Student: The target is a VRR-NUC domain-containing protein from Thomasclavelia, and the binder is a nanobody.

Target sequence: MAWNSRTNNKPEKEIEDYLVERIIDLGGMCPKWISPGTKGVPDRIVLMPNSTICFVETKREKGGRISPMQEWRARQLKQYGFITFFINTKPQVDKLVASLMKGEIPDAV

Starting nanobody: QLQLVESGGGLVQAGGSMRLSCAASRNRPFGLMGWHRQAPGKQRELVAKIFFSNTEYADSVKGRFTISRDNTKNTVYLQMNSLKVEDTAVYYCAAESFRLKETYWGQGTQVTVSS

Co-folded model of the target and the binder:
Amino acid sequence: MAWNSRTNNKPEKEIEDYLVERIIDLGGMCPKWISPGTKGVPDRIVLMPNSTICFVETKREKGGRISPMQEWRARQLKQYGFITFFINTKPQVDKLVASLMKGEIPDAV
Amino acid sequence: QLQLVESGGGLVQAGGSMRLSCAASRNRPFGLMGWHRQAPGKQRELVAKIFFSNTEYADSVKGRFTISRDNTKNTVYLQMNSLKVEDTAVYYCAAESFRLKETYWGQGTQVTVSS
């Protein structure tokens, strides 16, 4: 068993599931970004009916880490005009959702 | 638990105006909210809905009714102008969960238009 840390995966998955549920409730889409050959892309693309788009990488609530490649990719996406959010709490999801309802991408959550 | 609370109904003379309000009780917004109405002996019908910035109206109220929302208060409004006797109905606020494929309804508020 190479990886058997259910505690570490479960908290991240709980935040991710909460994000997805909230975006879908609004009528948006929140698919996984699967990109073979491009490392460090955010886990999720958030697409809203009011033509707003952002990226989200979820982490466990405590002890979650952002890899150097993830940081580099987020910086690259920002150069393109897209914001990547690193989210490890449900209140951060709530703040993001509130901005998305207004058609806004916040600077931070 | 989500609760939708309508207010603003009552009695009004034909030609008059009335504004309905609907506040959602939870701090969880919905992208799609709207108003339906049910007159005595008739089926419930859509009056107006708002999905983000997009609005849609029943033909019978187009040009007379306006739906709007205040996302900071999680509240949707229906401004009803040039009211007619046929607008008499119980008006219901609705919010839709796309995830659960469910519509949440308020208790309804009576609007009575007298000639």

Where do they meet?

Tutor: The site includes the target's helical stretches around Glu21 to Leu26 and Asp94 to Lys102, plus Gly27, Met48, Pro49 and Asn50. Numbering is sequential along each chain, with no antibody scheme. All structures and binding effects here come from computation rather than measurement.

Student: In the binder's CDR2, Phe52 rests against target Leu26, Met48, Pro49, Asn50 and Met101. After F52Y, how well does it bind?

Tutor: Better, by prediction, so this becomes the baseline. Tyr52 keeps those contacts except Met48 and hydrogen-bonds to the target's Leu26 backbone, a plausible source of the gain. Other contacts shift too: binder Phe30 and Gly31 now meet target Asp25.

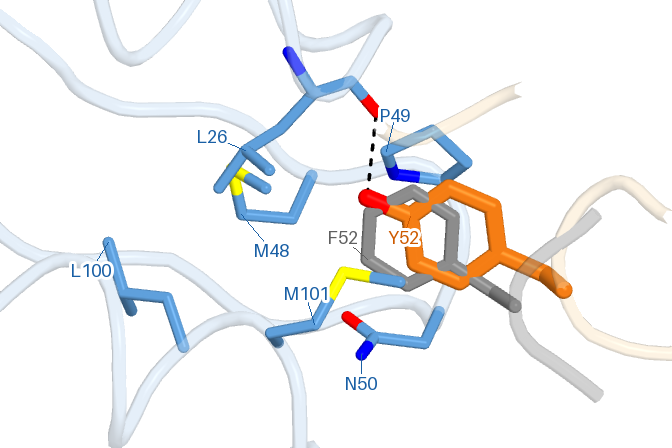
F52Y near target Leu26, Pro49 and Met101, with the old side chain gray, the new one orange and target residues blue. Only one of the repeated predictions is pictured each time, with dashes for its possible hydrogen bonds; only those that persist from model to model count as bonds in the text.

Student: In CDR1, Phe30 lies against target Asp25. Would you expect F30L to help?

Tutor: No, it should hinder engagement. Leu30 still touches Asp25, and binder Arg99 gains a salt bridge there, but binder Ser97 loses its hydrogen bond. The ring may help position neighboring loops.

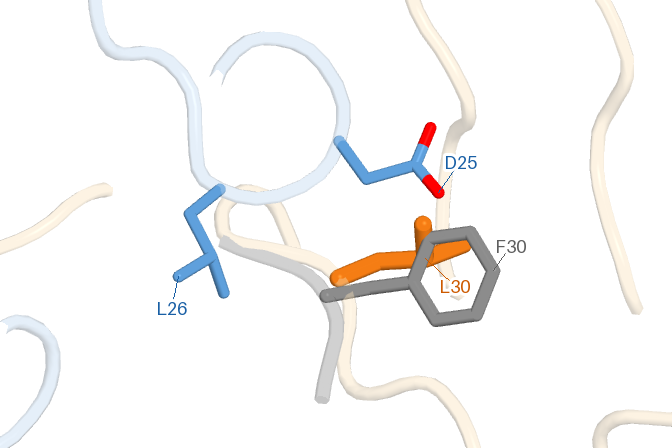
F30L near target Asp25 and Leu26.

Student: Tyr52 bonds to target Leu26 and touches Pro49, Asn50 and Met101. How does Y52R rank against the baseline?

Tutor: The baseline is predicted to bind far more strongly. The variant has no reliable placement, perhaps because a flexible, charged side chain suits this largely nonpolar patch poorly.

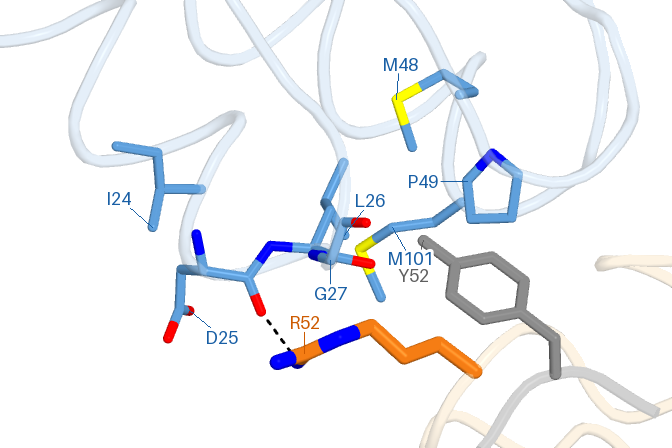
Y52R near target Leu26, Met48, Pro49 and Met101.

Student: Pro29 in CDR1 touches target Leu26. Does P29F make a better or worse binder?

Tutor: A better one in the prediction, and it joins the baseline. Phe29 reaches target Val97, Ala98 and Met101. Covering this hydrophobic surface probably outweighs a lost salt bridge between binder Arg28 and target Glu21.

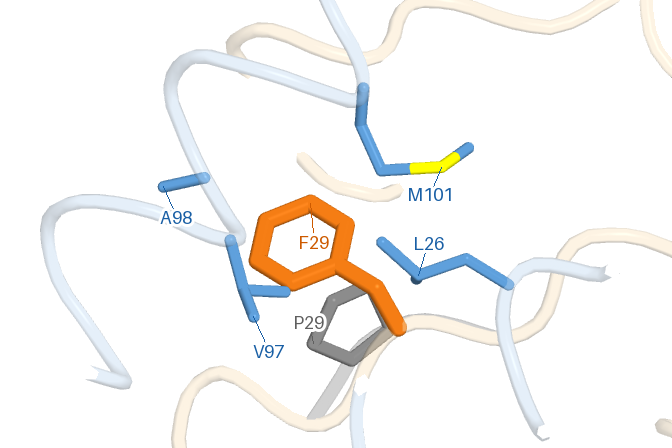
P29F near target Leu26, Val97, Ala98 and Met101.

Student: Phe98 in CDR3 touches target Ile24, Asp25 and Gly27, and its backbone bonds to Asp25. Is binding impaired by F98M?

Tutor: Yes, predicted binding is impaired. Met98 keeps only the Gly27 contact, suggesting that a slender chain cannot replace the broad ring.

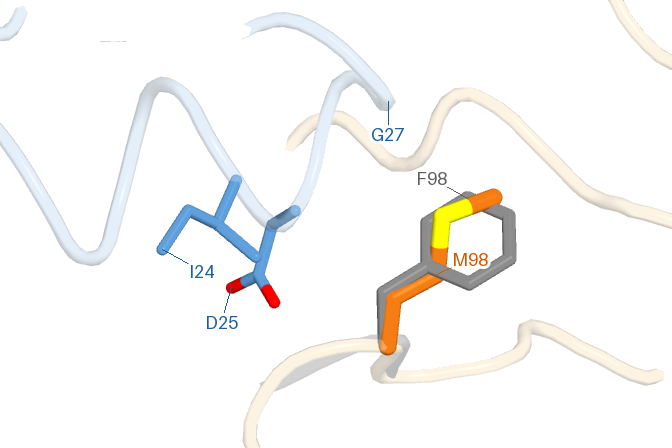
F98M near target Ile24, Asp25 and Gly27.

Student: Arg28 in CDR1 forms a salt bridge with target Asp25 and lies against the like-charged Arg22. Does R28K leave binding unchanged?

Tutor: No, computed binding drops sharply, with no dependable pose. Lysine keeps the charge, so arginine's reach or its flat, hydrogen-bonding tip probably matters.

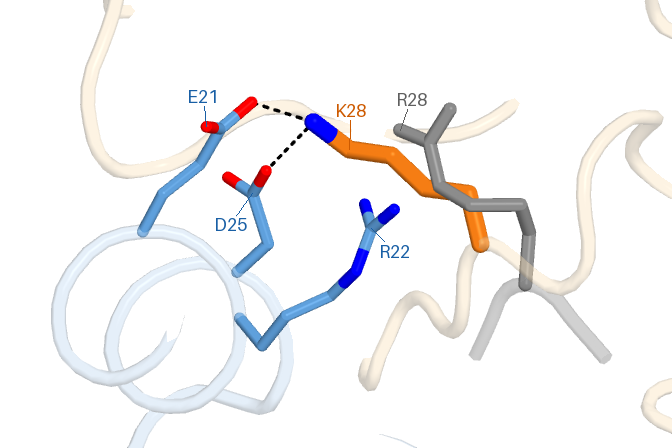
R28K near target Glu21, Arg22 and Asp25.

Student: Asn27 in CDR1 only grazes target Arg22. How well does the nanobody bind after N27D?

Tutor: About as well as before, by prediction, so the baseline keeps Asn27. Asp27 makes no consistent target contact, which may be why the charge is tolerated.

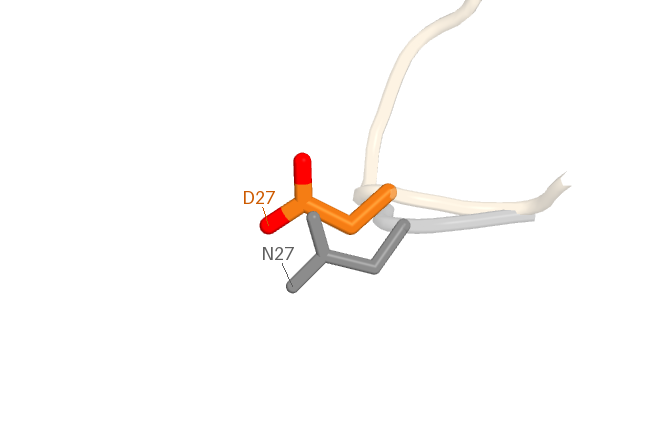
N27D, with no target residue close enough to draw.

Student: Back to Phe30, against target Asp25. Would you expect F30S to help?

Tutor: No, it should greatly hinder engagement, and no trustworthy pose emerges. Together with the leucine trial, this suggests that the position needs aromatic bulk.

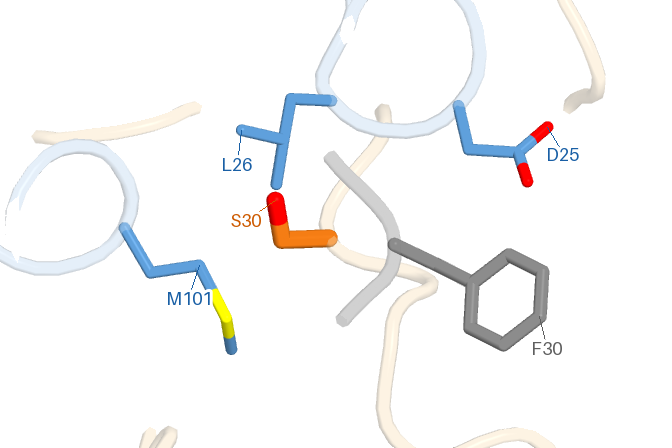
F30S near target Asp25, Leu26 and Met101.

Student: Tyr52 still bonds to the target's Leu26 backbone. Which binds more strongly, the reversion Y52F or the baseline?

Tutor: The baseline, as modelled. Phe52 touches target Met48, Pro49, Asn50 and Met101 but loses Leu26, while binder Phe98 and Arg99 lose their backbone bonds to target Asp25. The hydroxyl seems to help seat the wider interface.

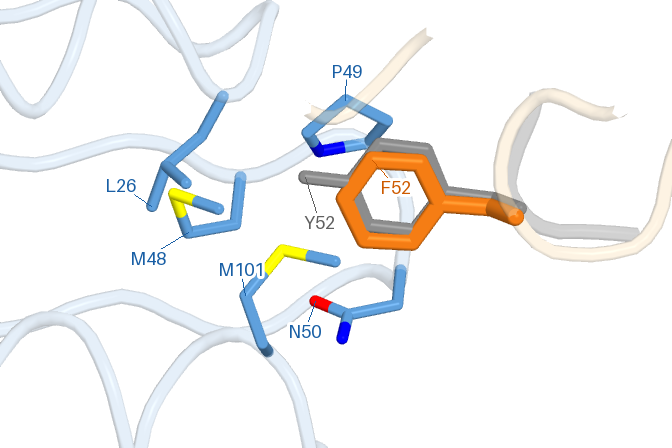
Y52F near target Leu26, Met48, Pro49, Asn50 and Met101.

Student: Arg99 in CDR3 touches target Glu21, and its backbone bonds to Asp25. Does R99E make a better or worse binder?

Tutor: A far worse one is predicted, with no reliable placement. The new carboxylate is probably repelled by those two acidic residues.

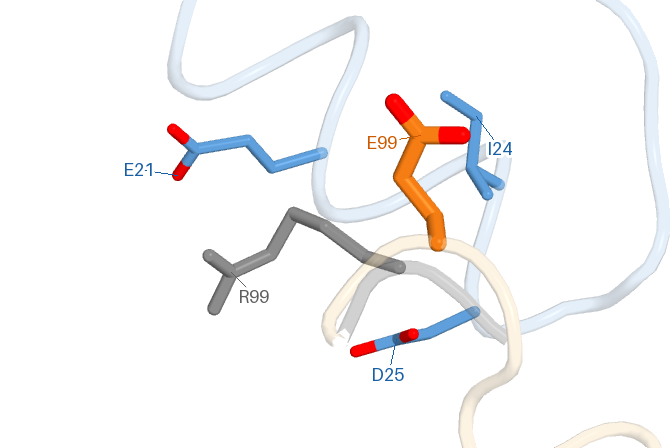
R99E laid onto the earlier design's pose, near target Glu21, Ile24 and Asp25.

Student: Ser97 in CDR3 hydrogen-bonds to target Asp25. Is binding impaired by S97G?

Tutor: Yes, severely in the prediction, and the pose becomes uncertain. Glycine removes the bonding hydroxyl and may also loosen the loop.

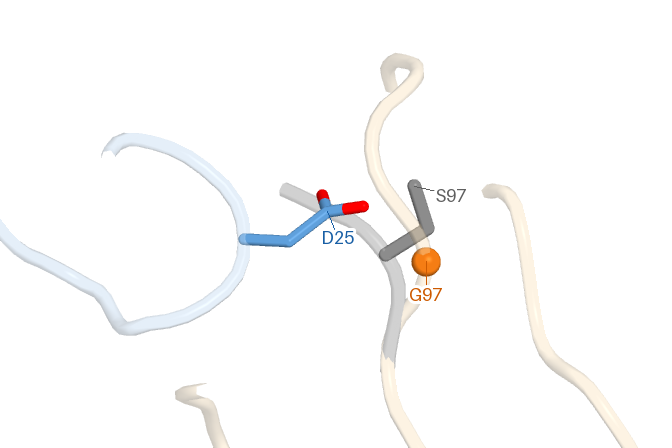
S97G laid onto the earlier design's pose, near target Asp25.

Student: Returning to Arg99, beside target Glu21 and Asp25, does R99Y leave binding unchanged?

Tutor: No, computed binding goes up, and the mutation enters the baseline. Tyr99 keeps the Glu21 contact and the backbone bond to Asp25 while adding target Ile24. The extra packing probably helps, and a positive charge appears unnecessary here.

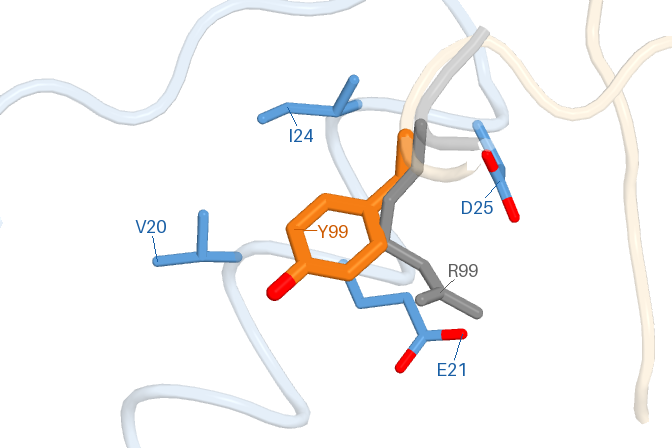
R99Y near target Val20, Glu21, Ile24 and Asp25.

Student: Gly31 in CDR1 shares a backbone-to-backbone hydrogen bond with target Asp25. After G31A, how well does the nanobody bind?

Tutor: Less well, by prediction. Ala31 keeps the bond and even adds contact with target Leu26, so the contacts don't explain the loss. Perhaps the methyl crowds a close backbone approach.

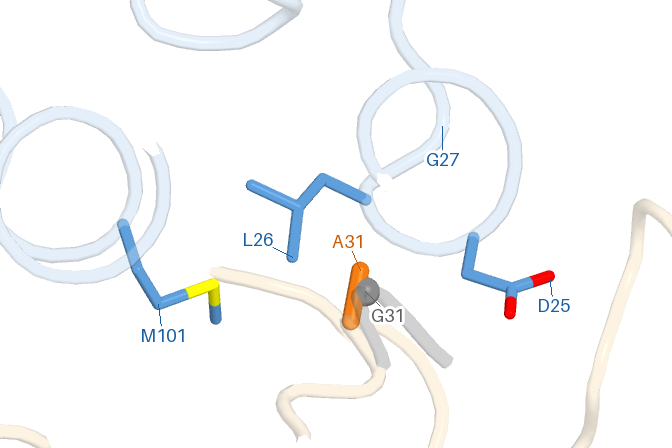
G31A near target Asp25, Leu26 and Gly27.

Student: Given Ser97's hydrogen bond to target Asp25, would you expect S97H to help?

Tutor: No, it should hinder engagement badly. His97 still bonds to Asp25, but the pose shifts, and binder Phe98 loses its hold on target Ile24, Asp25 and Gly27. Histidine is probably too bulky.

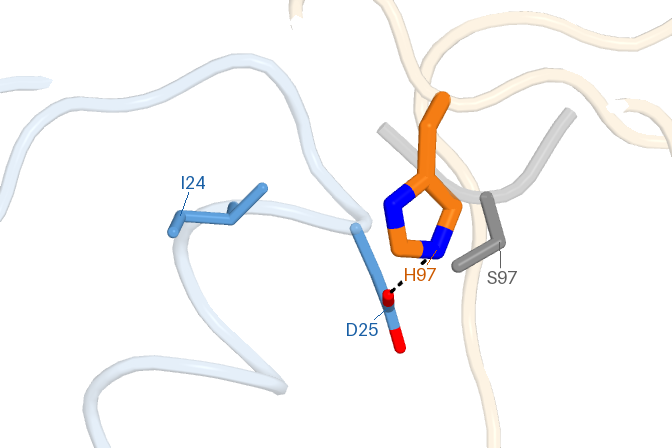
S97H near target Ile24 and Asp25.

Student: In this baseline, Tyr52 bonds to target Leu26 and touches Met48, Pro49, Asn50 and Met101. How does Y52I rank?

Tutor: The baseline is predicted to be stronger. Ile52 merely brushes target Leu26, Pro49 and Met101. It cannot supply the hydrogen bond and seems too short to cover the patch.

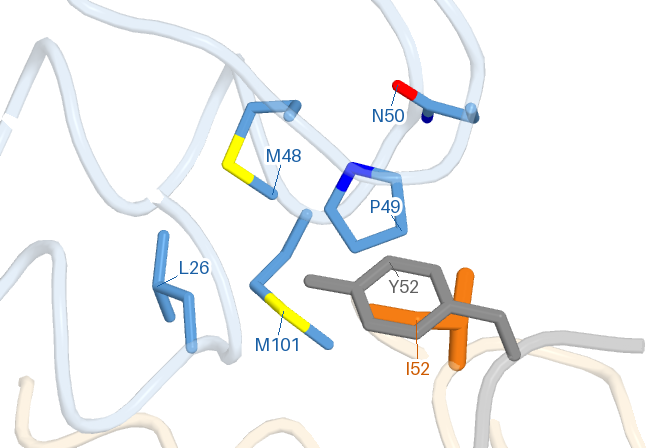
Y52I near target Leu26, Pro49 and Met101.

Student: Binder Asn27 now rests against target Asp94. Does N27L make a better or worse binder?

Tutor: A worse one, as modelled. Leu27 loses that contact, although its backbone bonds to target Arg22. The contacts give no clear cause, but since aspartate is tolerated, this edge position may prefer a polar residue.

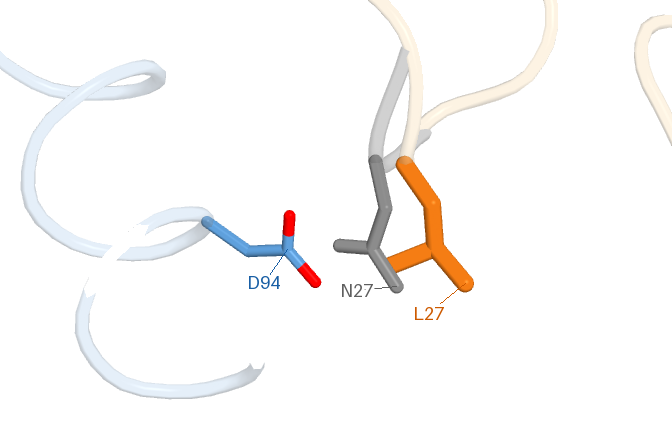
N27L near target Asp94.

Student: Consider Tyr52 again, spanning target Leu26, Met48, Pro49, Asn50 and Met101. Does Y52L leave binding unchanged?

Tutor: No, predicted binding goes down. Leu52 retains only Met48 and Pro49, and the hydrogen bond is gone. Hydrophobicity alone seems insufficient.

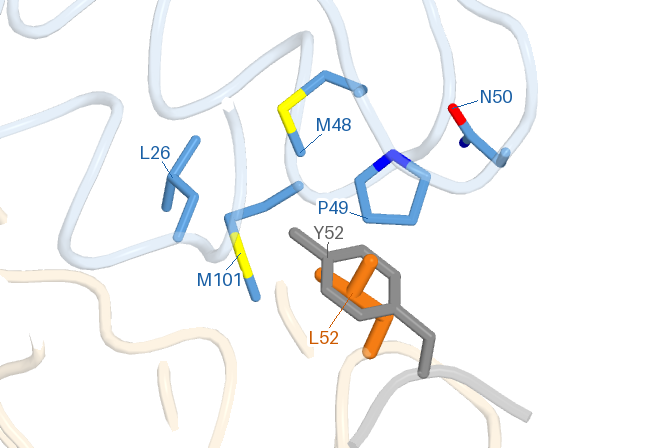
Y52L near target Leu26, Met48 and Pro49.

Student: Gly31 meets target Asp25 backbone to backbone. How well does the nanobody bind after G31S?

Tutor: Far less well, by prediction. Ser31 keeps that bond, adds others to the backbones of target Asp25 and Leu26, and touches Leu26, but binder Phe51 loses contact with target Gly27. As with alanine, a side chain may disturb the close fit despite adding contacts.

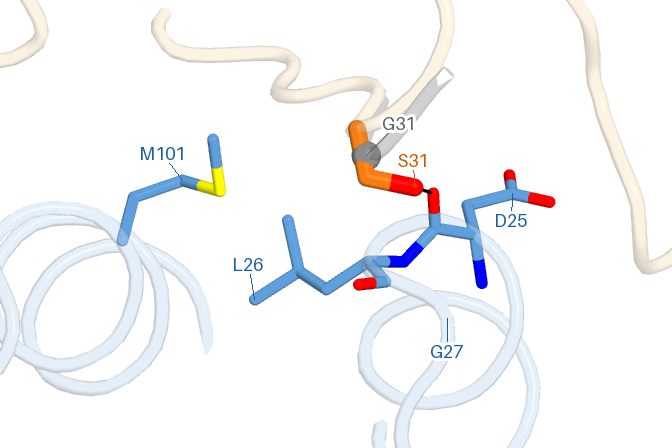
G31S near target Asp25, Leu26 and Gly27.

Student: Which design is best overall?

Tutor: The one carrying P29F/F52Y/R99Y. It is predicted to bind far better than the starting nanobody, with a confidently modelled interface.

Its sequence: QLQLVESGGGLVQAGGSMRLSCAASRNRFFGLMGWHRQAPGKQRELVAKIFYSNTEYADSVKGRFTISRDNTKNTVYLQMNSLKVEDTAVYYCAAESFYLKETYWGQGTQVTVSS

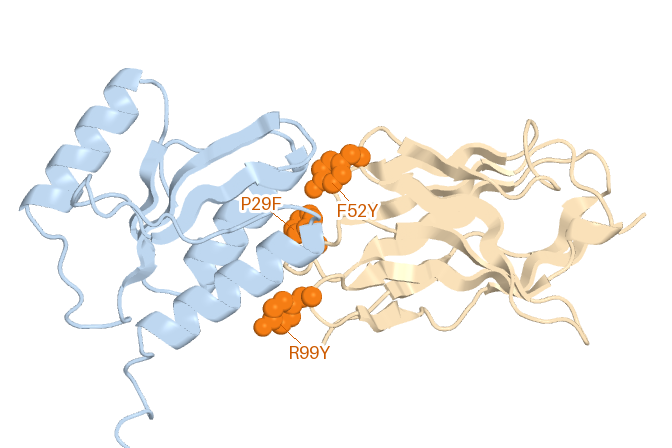
The whole final complex, with the target pale blue, the binder pale orange and the P29F/F52Y/R99Y side chains as orange spheres.

Student: What does this target want from a binder?

Tutor: The predictions favor surrounding target Asp25. The binder supplies a salt bridge from Arg28, packing from Phe30, a hydrogen bond from the small Ser97, and backbone bonds from Gly31, Phe98 and Tyr99.

Around that center, they favor aromatic rings: binder Phe29 on target Val97, Ala98 and Met101; binder Phe98 on target Ile24 and Gly27; and binder Tyr99 on target Glu21 and Ile24. Binder position 52 does best with tyrosine, which both covers the patch around target Pro49 and bonds to the Leu26 backbone. Binder Phe51 and Asn71 also make contact, though no trial tests them.

On the binder, the predictions argue against losing the rings at 30, 52 or 98, adding a side chain at 31, shrinking or enlarging Ser97, and placing leucine at 27, lysine at 28 or a negative charge at 99. Keeping a charge or adding a hydrogen bond seems to count for little unless the shape also fits.